# An antibody Fv against a Bradyrhizobium DUF6894 protein

The target is a DUF6894 family protein from Bradyrhizobium, or possibly one domain of it.

Target sequence: MTRYYFDLIGEVPARDFLGHECSSEMEAREHASFIAHRIGNEHPHFVKPGNQIAVREEGGDAFYQAPIALTSRSGHH

Starting Fv: VH: QVKLVESGGGVVQPGRSLRLSCEASGFTFSDYGMHWVRQAPGKGLEWVAVIGYDGSNKYYADSVKGRFTISRDNSKNTVFMQMDSLRAEDTAVYYCHRDLGALLNYTAYWGQGTLVTVSS VL: DIQMTQSPSTLSASVGDRVTITCRASQSVYSSLAWYQQKAGKAPKLLIYKADTLQSGVPSRFSGSGSETDFTLTISSLQPDDVATYYCQQSYEGPPTFGQGTKVEIK

The site combines a helical face, including target F34, I35, R38, I39, E42, H45 and F46, with a loop running from target E11 to G19. That loop offers backbone groups for hydrogen bonding and the hydrophobic side chains of P13, F17 and L18. Nearby strands contribute target R3, F6, L8 and H20.

Numbering is sequential along each chain and follows no antibody scheme. Each step is compared with the parent, the best design so far. All structures and binding effects here are computed predictions, and none comes from an experiment.

## CDR-H3 and the light-chain loops

Step 1 makes heavy-chain A102->P and light-chain S91->A. Predicted binding strength for this variant is higher than for the starting design. Heavy-chain A102 has no stable contact, whereas proline rests against target I35 and R38. Its ring may both supply nonpolar surface and stiffen CDR-H3. Light-chain position 91 only grazes the target loop with either residue. The substitutions arrive together, so neither can claim the gain alone, and both are carried forward.

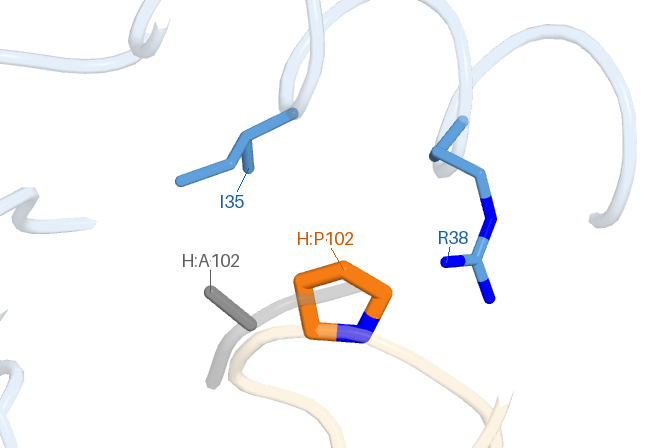
Heavy-chain A102->P beside target I35 and R38, with the old side chain gray, the new one orange and target residues blue. These views use one predicted model apiece and draw its polar contacts as dashes; the text follows the consensus of the predictions, so the two can differ.

Step 2 makes light-chain Y30->L, E93->W and P96->V. Carrying these, the binder is predicted to be severely impaired relative to the parent. The original residues lie against target P13, R15 and F17, respectively. The variant cannot be placed reliably on the target, so its contacts are unknown. Disturbing so much of the grip on one loop may be the cause, and the parent stays.

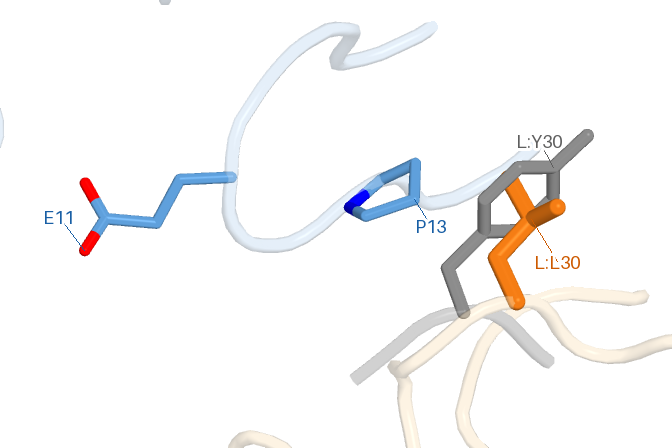
Light-chain Y30->L with target E11 and P13.

After step 3, light-chain Y30->N and Y49->I, the binder is expected to lose affinity. Asparagine still meets target P13, but isoleucine gives up a faint contact with target H45, and light-chain K50 leaves H45 while pairing with target E11. Aromatic rings stack well on proline, so the small amide may be a poorer partner for target P13. Neither substitution is kept.

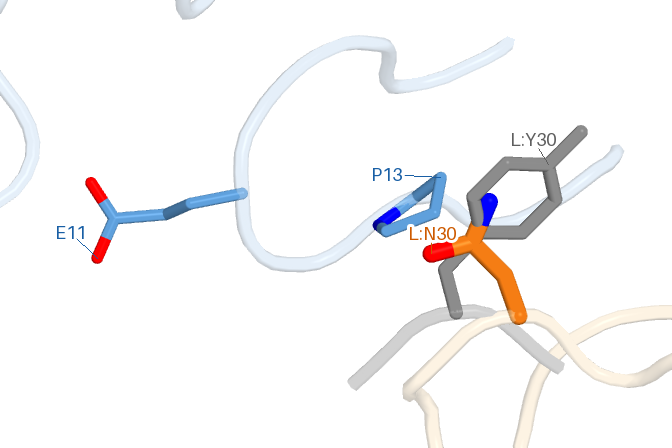
Light-chain Y30->N with target E11 and P13.

## Along the target loop

If heavy-chain V50->M and light-chain P95->F are introduced, as in step 4, the predicted verdict is a large impairment. Methionine touches target F17 and L18 just as valine does, and phenylalanine turns a marginal contact with F17 into real packing. The contacts do not explain the loss, although crowding around target F17 is possible. The parent is retained.

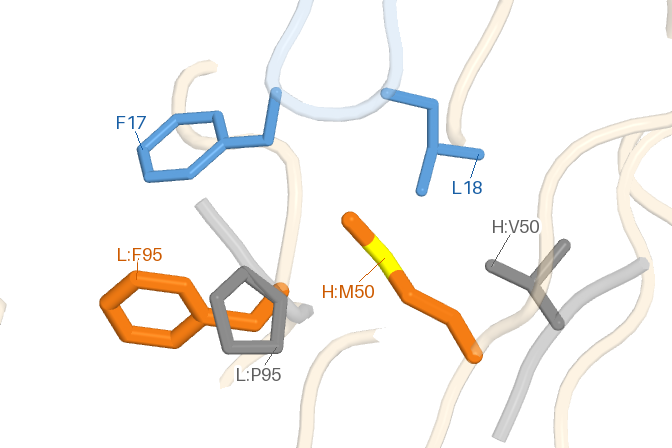
Heavy-chain V50->M and light-chain P95->F around target F17 and L18.

In step 5, heavy-chain D54->T and light-chain S32->D make the modelled interaction much weaker than the parent's. Heavy-chain position 54 stays at the fringe of target H20. Light-chain S32 hydrogen-bonds to the backbone of target P13, and aspartate loses that bond. A likely reason is that a hydroxyl can donate to a backbone carbonyl and a carboxylate cannot. The pair is dropped.

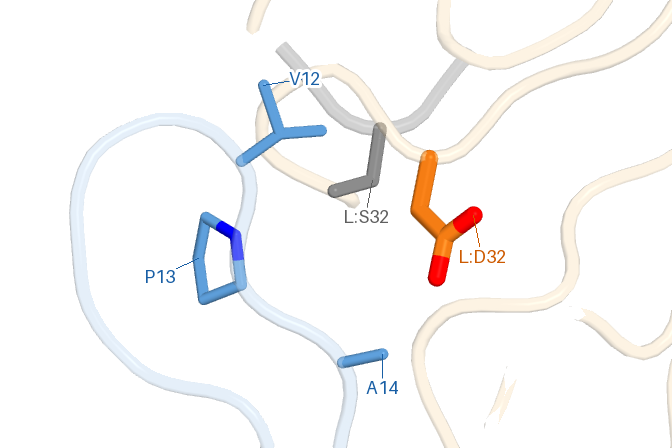
Light-chain S32->D beside target V12, P13 and A14.

## The helical face and the loop's edge

Step 6 makes heavy-chain K58->L and P102->W. Computed binding strength falls far below the parent's. Leucine loses only a glancing contact with target L18. Tryptophan abandons the proline's seat on target I35 and R38 and merely brushes target H31, suggesting that this spot cannot use a bulky ring. The parent stands.

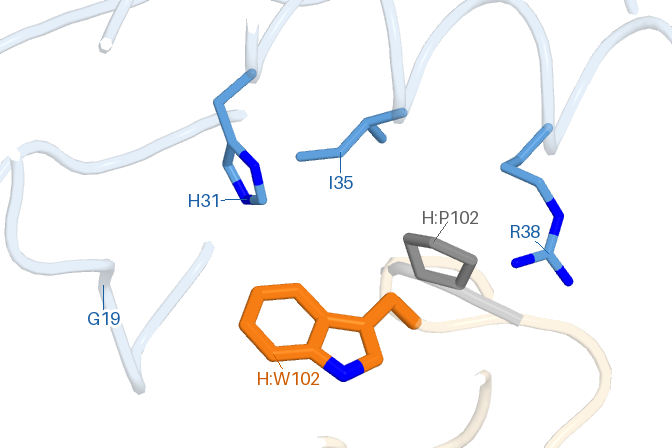
Heavy-chain P102->W with target G19, H31, I35 and R38.

Step 7 combines heavy-chain V50->I with light-chain S31->L and G94->W. With these, the binder is greatly impaired in predicted binding. Isoleucine keeps target L18 but loses F17, which the new tryptophan now touches. Light-chain L31 gains packing on target E11 and V12 and a backbone hydrogen bond to E11. Added contacts need not mean a better fit, and replacing a flexible glycine may strain CDR-L3. None is kept.

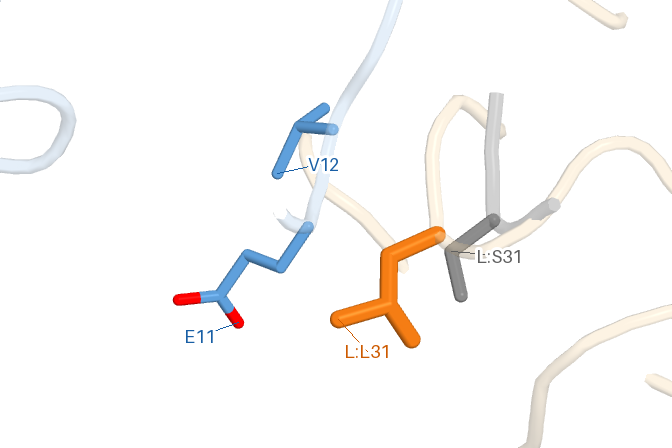
Light-chain S31->L beside target E11 and V12.

After step 8, heavy-chain Y32->V and L104->W, the binder shows a large predicted loss in affinity. The tyrosine hydrogen-bonds to target E42 and lies against it, while valine does neither. The leucine nestles among target I39, H43 and F46, while tryptophan only skims target L8. Heavy-chain P102 also loses its hold on the helix, as though an oversized ring displaces CDR-H3. Both substitutions are discarded.

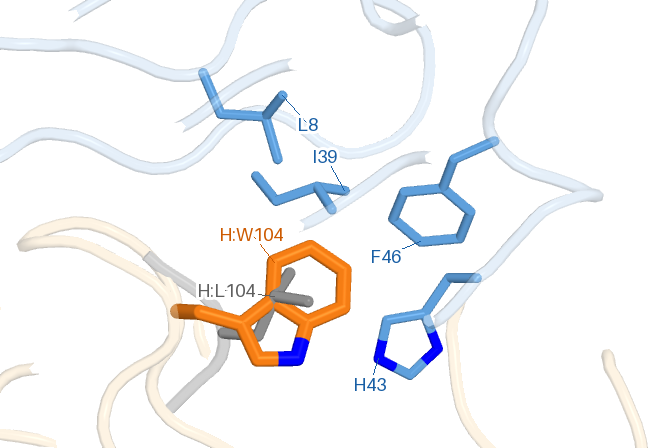
Heavy-chain L104->W with target L8, I39, H43 and F46.

## CDR-H3 between target E42 and F17

Step 9 introduces heavy-chain G101->S and T107->F, and the computed verdict is improvement. Where glycine hardly reaches target R38, serine offers its hydroxyl to target E42 in a hydrogen bond. Heavy-chain position 107 makes no lasting target contact with either residue, so any effect there is presumably indirect. Heavy-chain Y53 also gains packing on target H20 and H31. This variant becomes the parent.

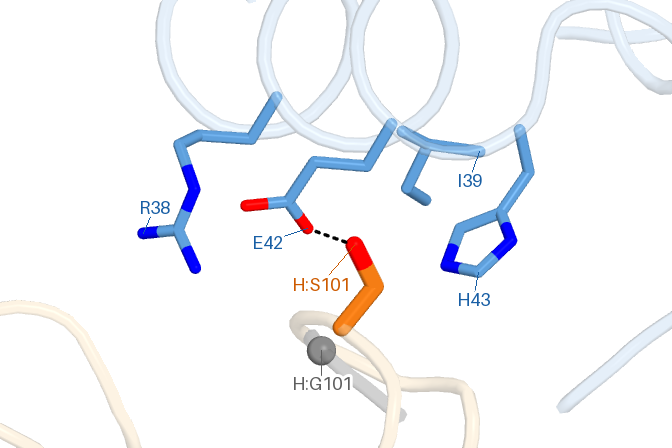
Heavy-chain G101->S with target R38, I39, E42 and H43.

Relative to this parent, the step 10 reversions, heavy-chain S101->G and P102->A, make the predicted interaction weaker. The serine's bond to target E42 disappears, and alanine reaches target I35 but not R38. This fits a preference for proline at heavy-chain position 102, though the two effects cannot be separated. Neither reversion is adopted.

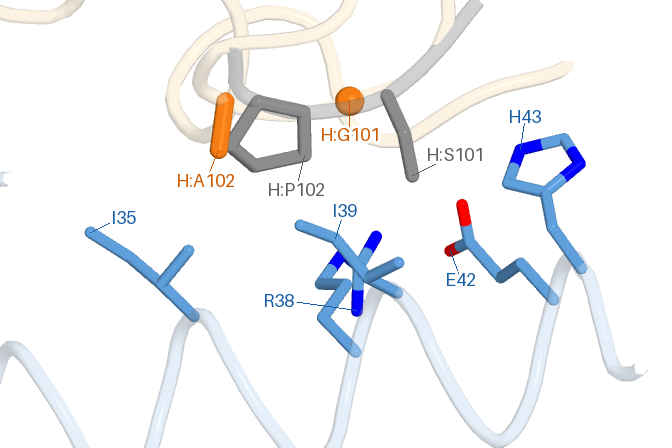
Heavy-chain P102->A and S101->G with target I35, R38, I39, E42 and H43.

Step 11 makes heavy-chain Y106->R and light-chain S31->N. Modelled binding strength is far lower than for the parent. Asparagine gains a hydrogen bond to the backbone of target E11, while arginine loses the tyrosine's slight contact with target V12. Heavy-chain L100 and S101 also let go of target H43 and E42, respectively, so the tyrosine may help support CDR-H3. The parent is unchanged.

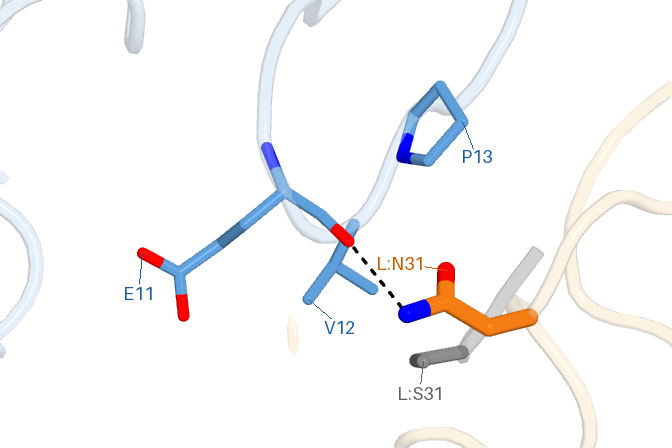
Light-chain S31->N beside target E11, V12 and P13.

Step 12 reverts heavy-chain S101->G and F107->T and light-chain A91->S. Carrying these, the binder is expected to be strongly impaired. Heavy-chain position 101 loses its bond to target E42, but the other two positions show no change in contacts, leaving the size of the loss unexplained. Heavy-chain F107 or light-chain A91 may help shape the Fv itself. The reversions are set aside.

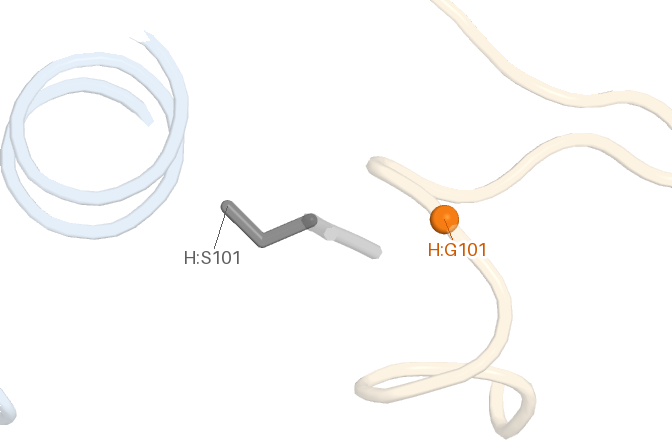
Heavy-chain S101->G, with the old binder laid onto the new pose and no target residue near enough to draw.

After step 13, heavy-chain G52->S, S101->G and N105->Y, the binder shows a predicted gain in affinity. Heavy-chain position 52 remains marginal to target L18, and the bond from position 101 to target E42 is lost again. Tyrosine, however, packs against target F17, which asparagine scarcely reaches, and heavy-chain L104 regains target I39. Aromatic packing is a plausible source of the gain, though it is not isolated. Heavy-chain S101 is evidently dispensable in this setting, and all three substitutions are carried forward.

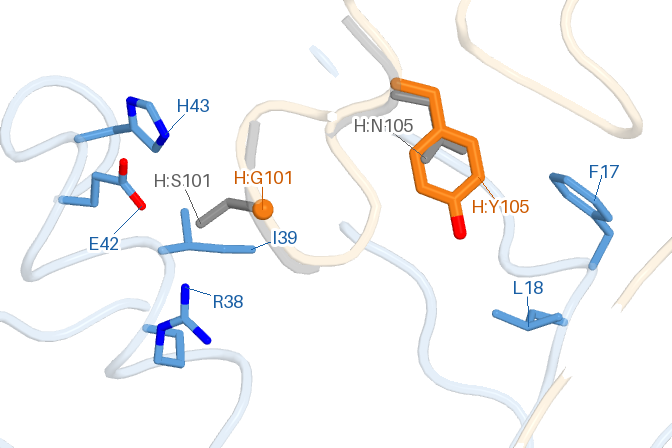
Heavy-chain S101->G and N105->Y with target F17, L18, R38, I39, E42 and H43.

## The hydrophobic center and the loop backbone

If heavy-chain S56->Y and L103->M and light-chain A91->I are introduced, as in step 14, the expected verdict is impairment. The leucine contacts target L8 and D16, whereas methionine spreads over target F6, A14, D16 and I35. Tyrosine finds no steady partner, and isoleucine, like alanine, only grazes target P13 and A14. Meanwhile heavy-chain N57 loses hydrogen bonds to target G19 and H20, which may outweigh the new packing. The parent stays.

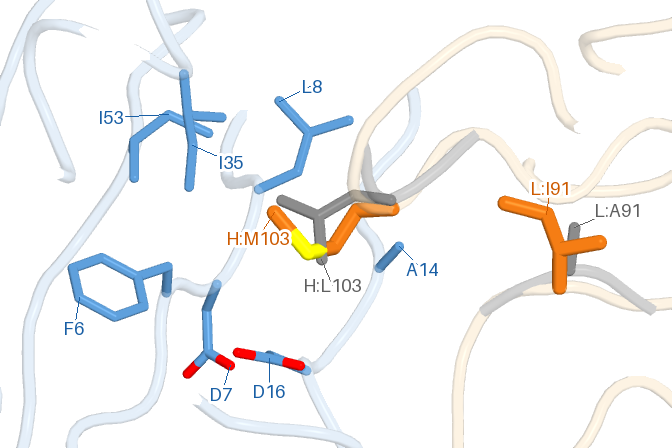
Heavy-chain L103->M and light-chain A91->I among target residues including F6, L8, A14, D16 and I35.

In step 15, heavy-chain L104->R with light-chain S32->W and P95->S makes the computed interaction far weaker. No trustworthy bound arrangement emerges, so only the old contacts offer clues. Arginine would bring a charge to the leucine's place among target I39, H43 and F46, and tryptophan would replace the small hydroxyl bonded to the target P13 backbone. The proline only brushes target F17 but may shape CDR-L3. Nothing is kept.

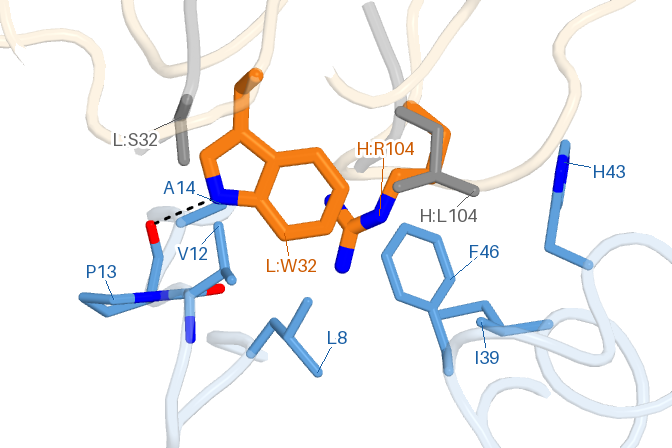
Light-chain S32->W and heavy-chain L104->R with target residues including V12, P13, I39, H43 and F46.

Step 16 makes heavy-chain S56->D and light-chain S32->D. Predicted binding strength is lower than for the parent. Heavy-chain position 56 loses its faint contact with target H20. The light-chain aspartate now leans on target V12 but, as in step 5, lacks the bond to the P13 backbone. This again suggests that a small donor suits the position, and the parent is retained.

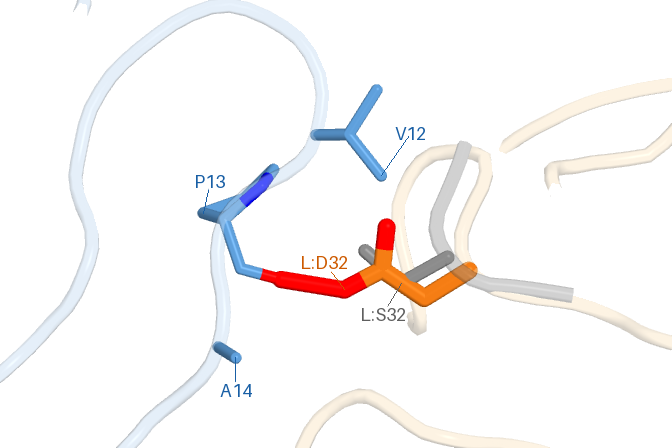
Light-chain S32->D with target V12, P13 and A14.

## Around target R15, R38 and E42

Step 17 combines heavy-chain D31->Y and Y59->I with light-chain Y92->I. Carrying these, the binder is impaired in modelled binding. Heavy-chain Y31 keeps a backbone hydrogen bond to target R38 and adds packing, and heavy-chain I59 still meets target F17. Light-chain I92 retains target P13 and the backbone bond to R15 but no longer packs against A14 or R15. Losing the broad ring may contribute, as may heavy-chain Y53 leaving target F34. The set is dropped.

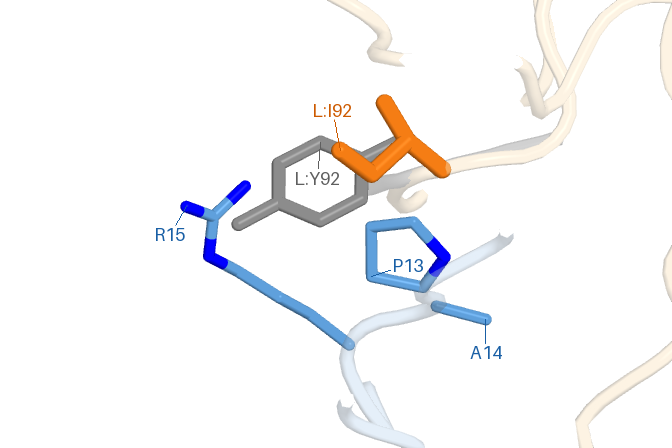
Light-chain Y92->I beside target P13, A14 and R15.

After step 18, heavy-chain Y32->K and light-chain G94->S, the binder is expected to show a loss in affinity. Lysine trades the tyrosine's hydrogen bond and packing on target E42 for a salt bridge, which often yields little at an exposed surface. Serine touches target F17 more firmly than glycine does, but heavy-chain W47 and V50 lose that ring. Either exchange could be responsible, and neither substitution is kept.

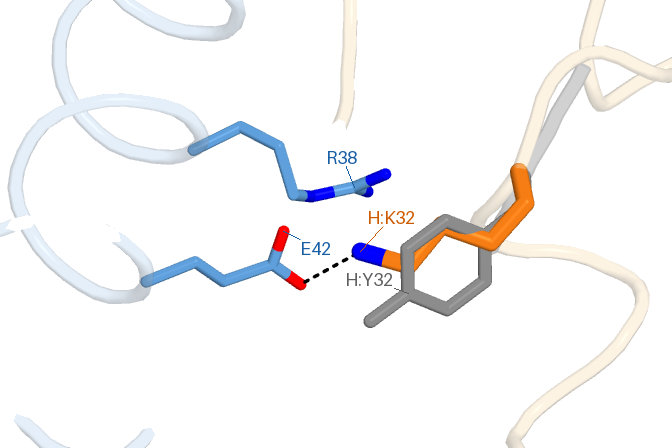
Heavy-chain Y32->K with target R38 and E42.

## The whole interface

The best design is the one from step 13, predicted to bind far better than the start. It carries heavy-chain G52->S, A102->P, N105->Y and T107->F and light-chain S91->A.

Final Fv: VH: QVKLVESGGGVVQPGRSLRLSCEASGFTFSDYGMHWVRQAPGKGLEWVAVISYDGSNKYYADSVKGRFTISRDNSKNTVFMQMDSLRAEDTAVYYCHRDLGPLLYYFAYWGQGTLVTVSS VL: DIQMTQSPSTLSASVGDRVTITCRASQSVYSSLAWYQQKAGKAPKLLIYKADTLQSGVPSRFSGSGSETDFTLTISSLQPDDVATYYCQQAYEGPPTFGQGTKVEIK

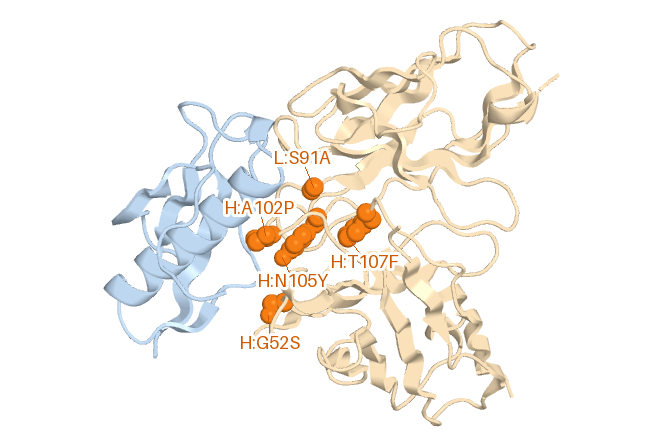
The final complex, with the target pale blue, the binder pale orange and side chains that differ from the start as orange spheres.

Because every step changes several residues, the preferences at single positions are inferences. On the helical face, the predictions favor compact nonpolar side chains in CDR-H3: heavy-chain P102 against target I35 and R38, and heavy-chain L104 among target I39, H43 and F46. Beside them, they favor heavy-chain L103 against target L8 and D16, and a tyrosine at heavy-chain position 32 to both cover and hydrogen-bond target E42.

Along the loop, they favor surrounding target F17 with heavy-chain W47, V50, Y59 and Y105 and light-chain P96. Target P13 is best served by aromatic rings at light-chain positions 30 and 92, with a small donor at light-chain position 32 for its backbone. Heavy-chain N57 supplies polar contacts to target R3, G19 and H20.

The predictions disfavor very bulky residues at heavy-chain position 102, bulk or charge at heavy-chain position 104 and light-chain position 32, and larger side chains at heavy-chain position 50 or light-chain positions 94 and 95. They favor new contacts that leave the grip on both the helix and the loop intact.